# Designing a minibinder for Replication protein A3

The target is Replication protein A3: MSESSAYIRVTGKMLDNYRGQNVCLIGKLNKLAGDQMSFEMTTPDEQQILVKLRAPTREMLSDIVEVYGSVDEKGNIVCMNYTTFEPSMYQNLDMDLYNETIRMAHQLPKHYIKA

The starting binder is: MSIKNIKENVKAVVSLILKGGNPDEVEAVKKAVIEHMKENPDNAEDIYEATMEVLEEAYEESEDEDFREAIEDVMEELKEEAAQ

Every structure and every verdict on binding here is computed rather than measured.

## The two contact helices

The first mutant changes binder glutamate 27 to arginine, alanine 28 to valine and lysine 31 to arginine. Glu27 grazes target His111, Ala28 rests on target Met104 and Ala105, and Lys31 meets target Leu108. Is predicted binding lower or higher afterward?

Much lower, so the starting design remains the parent, the best design so far. No reliable pose emerges to show which replacement is responsible.

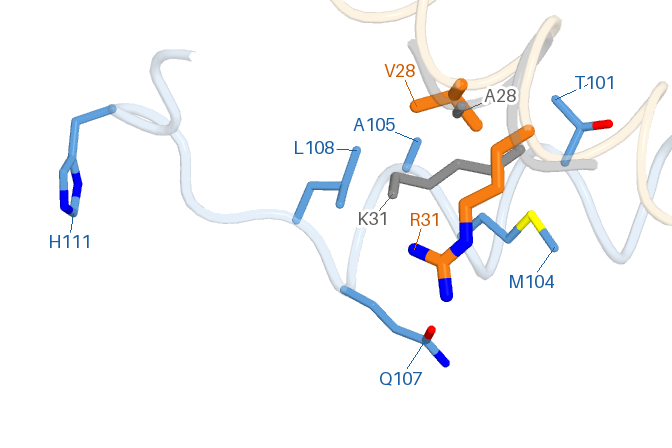
Binder alanine 28 to valine and lysine 31 to arginine, old side chains gray and new orange, with target residues including Met104, Ala105 and Leu108 in blue. Each close-up shows one of several predicted models, with close polar atoms joined by dashes; only those that persist from model to model count as bonds in the text.

Binder Leu16 lies against target Ile26, Phe85, Leu93 and Tyr98, while binder Lys19 forms a salt bridge with target Glu66. Is changing leucine 16 to valine and lysine 19 to arginine an upgrade?

Yes, a predicted upgrade, and this mutant becomes the parent. Val16 gives up target Leu93, while binder Ile17 gains target Ile102. Arg19 keeps the salt bridge, hydrogen-bonds to target Thr83 and leans on target Phe85. Its broad guanidinium group may help by engaging several partners, though neither replacement is tested alone.

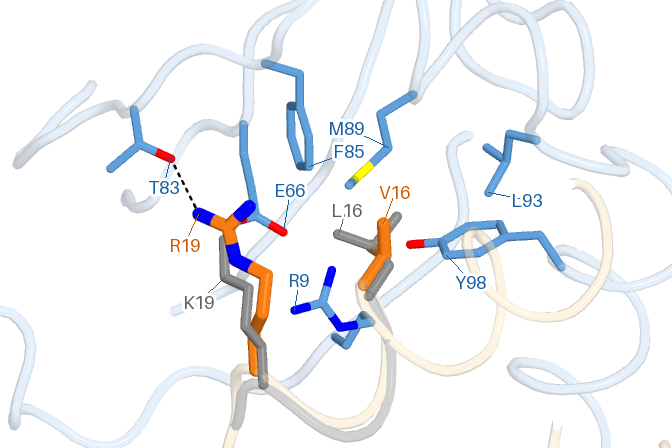
Binder leucine 16 to valine and lysine 19 to arginine, with target Glu66, Thr83 and Phe85.

Binder Val16 touches target Ile26, Phe85 and Tyr98, and binder Glu27 now meets target Leu108. Does changing valine 16 to leucine and glutamate 27 to asparagine give a stronger or weaker binder?

Neither: it is predicted about on par, and the parent stays. Leu16 adds target Met89 and Leu93, while Asn27 only brushes target Leu108. The hydrophobic patch seems to accept either leucine or valine.

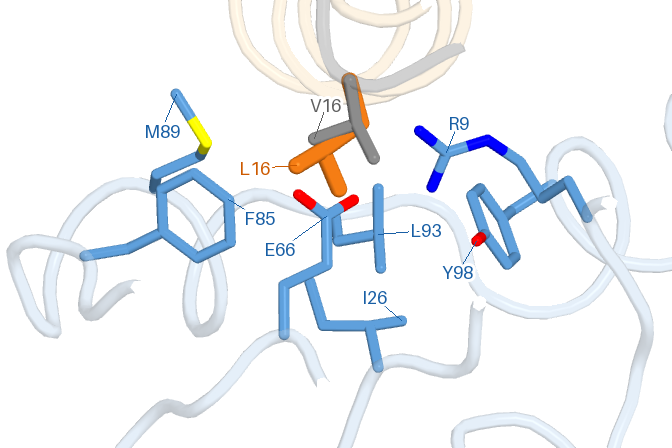
Binder valine 16 to leucine, with target Phe85, Met89 and Leu93.

Suppose the binder changes isoleucine 17 to leucine, asparagine 22 to proline and lysine 31 to leucine. Ile17 contacts target Tyr98, Thr101 and Ile102, loop residue Asn22 has no steady partner, and Lys31 meets target Leu108. Is binding predicted to drop?

Yes, sharply. Leu17 loses target Ile102, Pro22 stays unengaged, Leu31 keeps its partner, and binder Asp24 stops resting on target His111. Altered side-chain shape or a stiffer loop could be responsible.

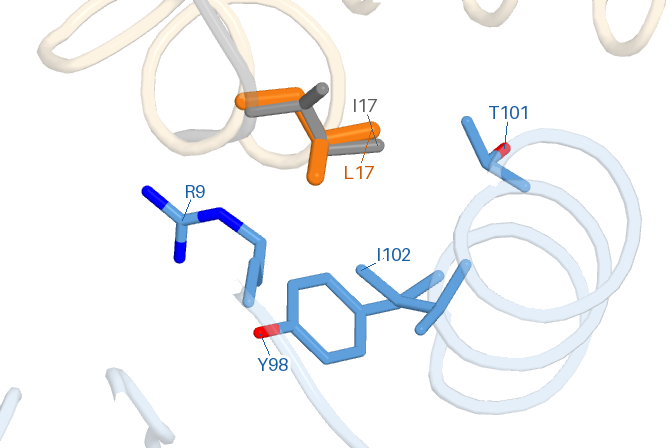
Binder isoleucine 17 to leucine, with target Tyr98, Thr101 and Ile102.

## The ends of the second helix

Binder Asp24 hydrogen-bonds to target His111 and the backbone of target Tyr112, while binder Glu25 skims target Arg9 and Ala105. Is computed binding lower or higher after changing aspartate 24 to glutamine and glutamate 25 to arginine?

Far lower, with no dependable pose. Removing acids from the start of a helix may destabilize it, and Arg25 might repel target Arg9.

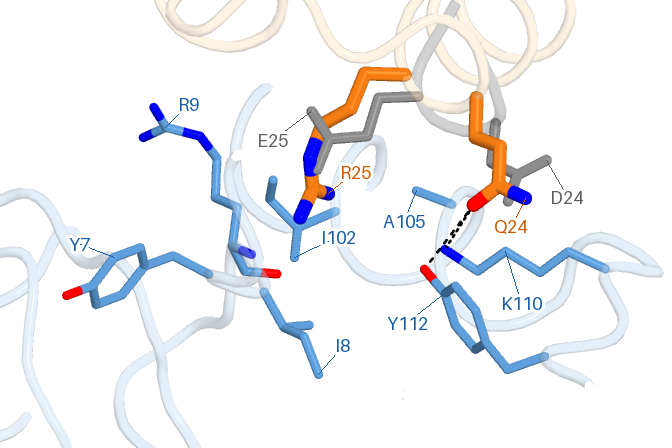
Binder aspartate 24 to glutamine and glutamate 25 to arginine, with target Arg9, Lys110 and Tyr112.

Binder Glu27 sits against target Leu108, and binder His36 against target Leu97. Is changing glutamate 27 to aspartate and histidine 36 to aspartate an upgrade?

No, a predicted downgrade. The shorter Asp27 loses contact, as do binder Lys31 with target Leu108 and binder Ala32 with target Met104. Asp36 still meets target Leu97, probably a poor neighbor for a charge.

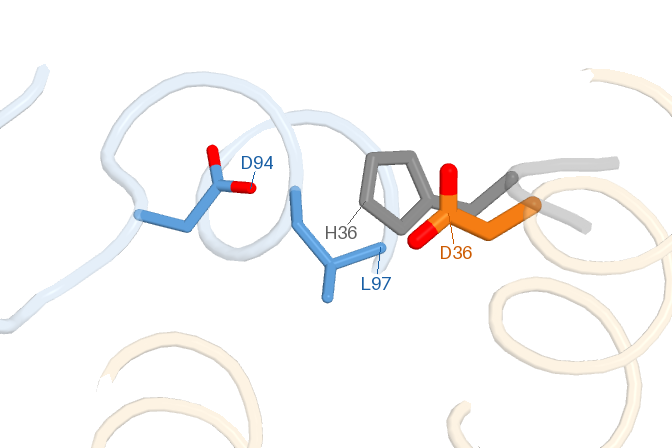
Binder histidine 36 to aspartate, with target Asp94 and Leu97.

## The face of the first helix

The next mutant changes binder asparagine 9 to phenylalanine, valine 16 to proline and histidine 36 to alanine. Asn9 grazes target Asn92, Leu93 and Asp94, Val16 occupies the hydrophobic patch with its backbone hydrogen-bonded to target Arg9, and His36 touches target Leu97. Is it stronger or weaker than the parent?

Much weaker in the prediction, which cannot place it with confidence. Proline lacks the amide hydrogen a helix needs, making Pro16 a plausible but unproven cause.

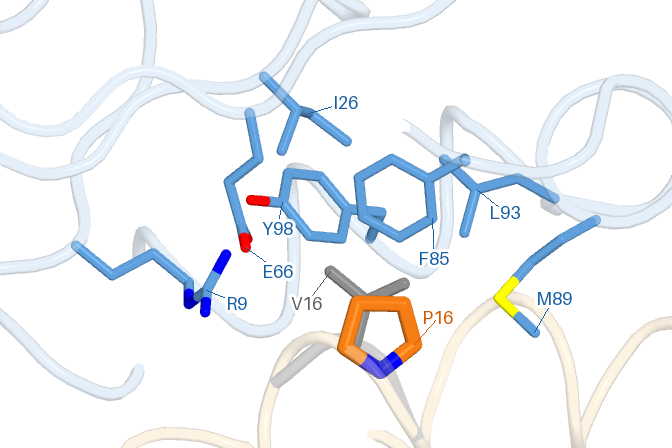
Binder valine 16 to proline, with target Arg9, Phe85 and Tyr98.

Assume the binder changes asparagine 9 to tyrosine, arginine 19 to asparagine and proline 23 to leucine. Asn9 makes glancing contacts around target Leu93, Arg19 engages target Glu66, Thr83 and Phe85, and Pro23 rests on target Tyr112. Is binding expected to fall?

Yes, steeply, and no trustworthy pose remains. Short, neutral asparagine cannot supply the salt bridge, which may be part of the cost.

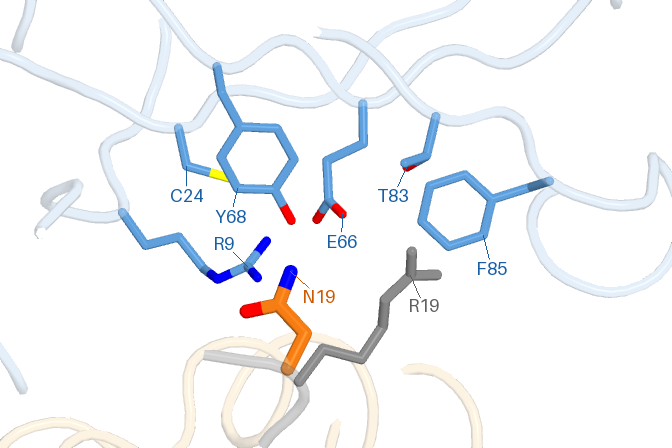
Binder arginine 19 to asparagine, with target Glu66, Thr83 and Phe85.

Binder Val13 nestles among target Leu93, Asp94, Leu97 and Tyr98, and binder Val16 against target Ile26, Phe85 and Tyr98. Is modelled binding lower or higher after changing valine 13 to phenylalanine and valine 16 to isoleucine?

Lower. Phe13 trades target Leu93 and Asp94 for Thr101, while Ile16 adds target Met89 and Leu93. Binder Ala12, Asp24 and Ala32 all lose packing, suggesting that the added bulk disturbs how both helices sit.

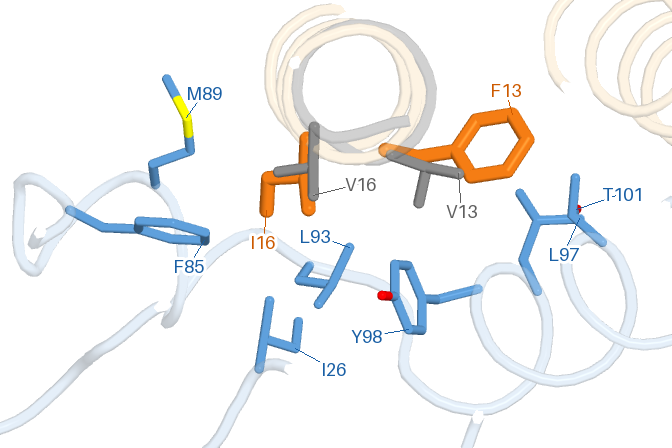
Binder valine 13 to phenylalanine and valine 16 to isoleucine, with target Leu93, Leu97 and Tyr98.

Binder Val13 occupies that same niche by target Tyr98, and binder Glu25 lightly touches target Arg9 and Ala105. Is changing valine 13 to proline and glutamate 25 to lysine an upgrade?

No, a large predicted downgrade, with the pose unresolved. Proline may distort the first helix, and a positive residue 25 may again be unwelcome near target Arg9.

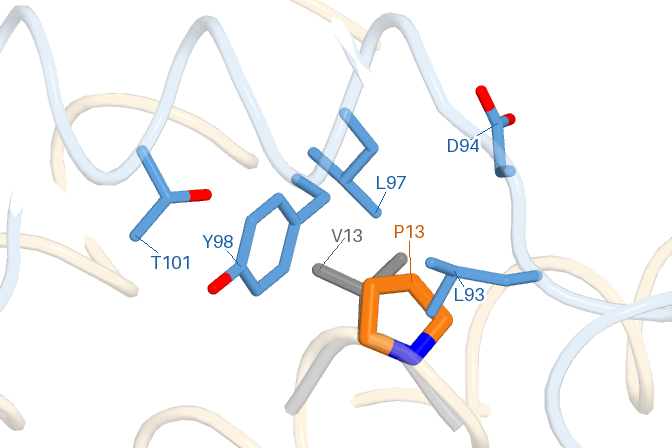
Binder valine 13 to proline, with target Leu93, Leu97 and Tyr98.

## Along the target's helix

This mutant changes binder glutamate 8 to serine, alanine 28 to threonine and glutamate 35 to phenylalanine. Glu8 touches target Asn92, Ala28 meets target Met104 and Ala105, and Glu35 lies on target Met104 near target Glu100. Is it a stronger or weaker binder than the parent?

Stronger by prediction, and it becomes the parent. Ser8 only skims target Asn92, Thr28 keeps target Ala105, and Phe35 covers target Met104 and Leu108. The binder shifts, bringing its Val13 onto target Thr101 and breaking the backbone bond from its Val16 to target Arg9. Relief of repulsion from target Glu100 may contribute, but the three effects cannot be separated.

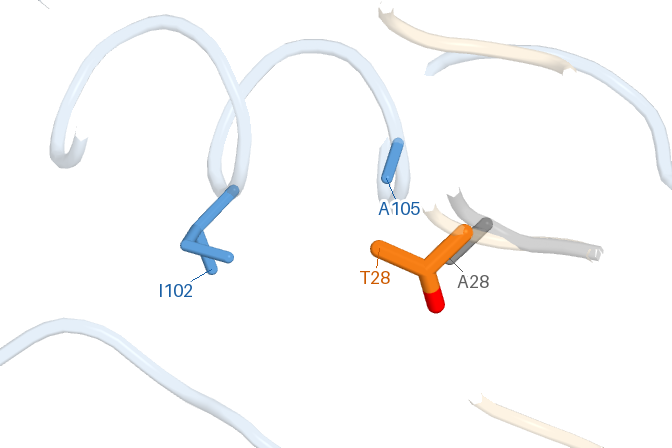
Binder alanine 28 to threonine, with target Ile102 and Ala105.

Suppose the binder changes serine 8 to leucine, lysine 31 to tryptophan and isoleucine 34 to methionine. Ser8 grazes target Asn92, Lys31 hydrogen-bonds to the backbone of target Ala105 and Leu108, and Ile34 contacts target Tyr112 and Ile113. Is binding predicted to drop?

Yes, it is. Leu8 adds nothing, Trp31 touches target Leu108 without the hydrogen bonds, and Met34 has no lasting contact. A looser hold on the target's C-terminal stretch is the likely cost.

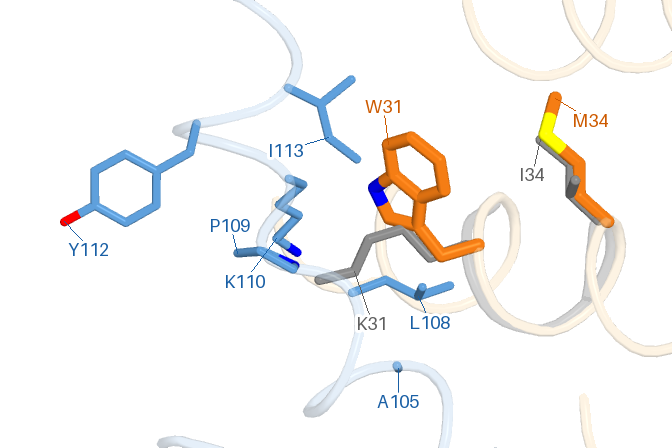
Binder lysine 31 to tryptophan and isoleucine 34 to methionine, with target Leu108, Tyr112 and Ile113.

Binder Phe35 covers target Met104 and Leu108, while binder His36 touches target Leu97 and Glu100 and hydrogen-bonds to target Thr101. Is computed binding lower or higher after changing phenylalanine 35 to glutamate and histidine 36 to leucine?

Higher, making this the new parent. The pose moves again: Leu36 lies on target Thr101 and Met104, binder Glu35 and Glu39 also touch that methionine, and binder Lys31 loses its bonds to the target backbone. Leucine plausibly suits this largely nonpolar surface, and an aromatic residue 35 appears dispensable.

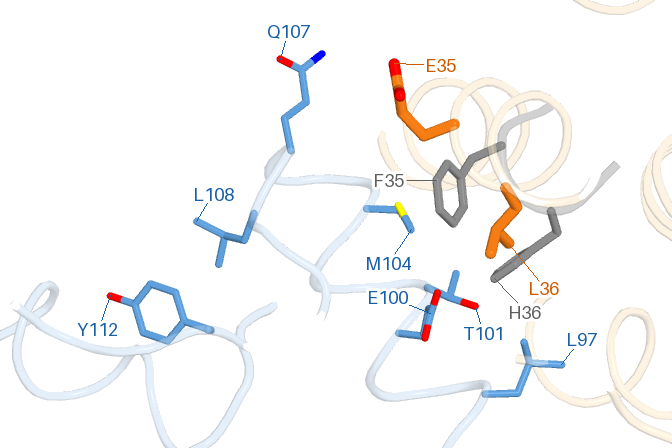
Binder phenylalanine 35 to glutamate and histidine 36 to leucine, with target Glu100, Thr101 and Met104.

Binder Ala32 now fits against target Thr101 and Ala105, and binder Glu35 against target Met104. Is changing alanine 32 to methionine and glutamate 35 to leucine an upgrade?

No, a severe predicted downgrade. Met32 loses target Ala105, and although Leu35 adds target Leu108, the distant salt bridge between binder Arg19 and target Glu66 disappears. Methionine may be too long here, levering the binder out of position.

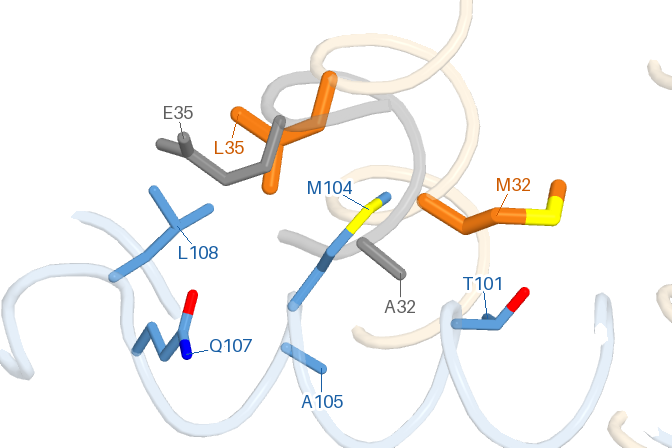
Binder alanine 32 to methionine and glutamate 35 to leucine, with target Thr101, Met104 and Ala105.

## The hydrophobic center and its rim

Binder Val16 now contacts target Phe85, Met89 and Leu93, and binder Ile17 contacts target Arg9 and Ile102. Does changing valine 16 to alanine and isoleucine 17 to glutamate give a stronger or weaker binder?

It is predicted to be far weaker, with no convincing pose. Shrinking one hydrophobic side chain and charging its neighbor probably undermines the central packing.

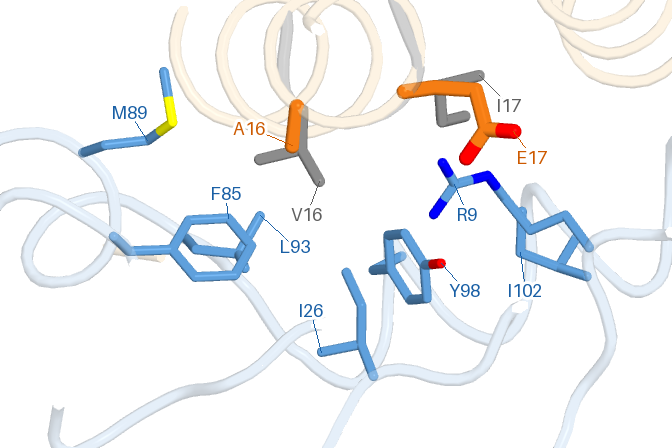
Binder valine 16 to alanine and isoleucine 17 to glutamate, with target Arg9, Phe85 and Ile102.

Assume the binder changes isoleucine 3 to phenylalanine, arginine 19 to glycine and alanine 32 to proline. Ile3 has no steady target partner, Arg19 bonds to target Glu66, Thr83 and the Thr84 backbone, and Ala32 meets target Thr101 and Ala105. Is binding expected to fall?

Yes, so the parent stays. Neither Phe3 nor Gly19 holds the target, while Pro32 keeps its partners and adds target Met104. The loss of arginine's polar network could explain the decline, as could placing glycine and proline in helices.

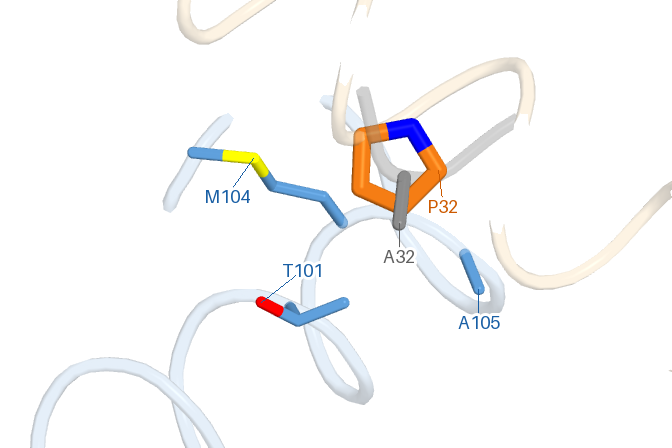
Binder alanine 32 to proline, with target Thr101, Met104 and Ala105.

## The whole interface

The best design comes from the mutant that introduces Leu36, and it is predicted to bind far better than the start, with a confidently modelled interface. It carries glutamate 8 to serine, leucine 16 to valine, lysine 19 to arginine, alanine 28 to threonine and histidine 36 to leucine.

Its sequence is: MSIKNIKSNVKAVVSVILRGGNPDEVETVKKAVIELMKENPDNAEDIYEATMEVLEEAYEESEDEDFREAIEDVMEELKEEAAQ

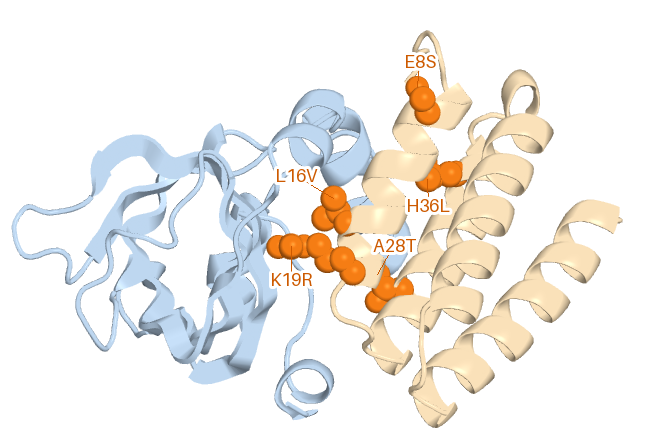
The final complex, target pale blue and binder pale orange, with side chains that differ from the start as orange spheres.

On the binder's first helix, the predictions favor moderately sized aliphatic side chains: Val13 against target Leu97, Tyr98 and Thr101, valine or perhaps leucine at 16 by target Phe85, and Ile17 on target Ile102. Beside them, they favor Arg19 reaching target Glu66 and Thr83.

On the second helix, they favor Glu25 pairing with target Arg9, a small Ala32 against target Thr101 and Ala105, and a nonpolar Leu36 on target Met104. Binder Ser8 and Thr28 are carried along without a clear final contact.

The predictions disfavor mutants with proline inside a helix, bulk at binder positions 13 or 32, charge at 17, a positive residue at 25, aspartate at 36 or a short residue at 19. Because the replacements always come in groups, each of these preferences remains an inference.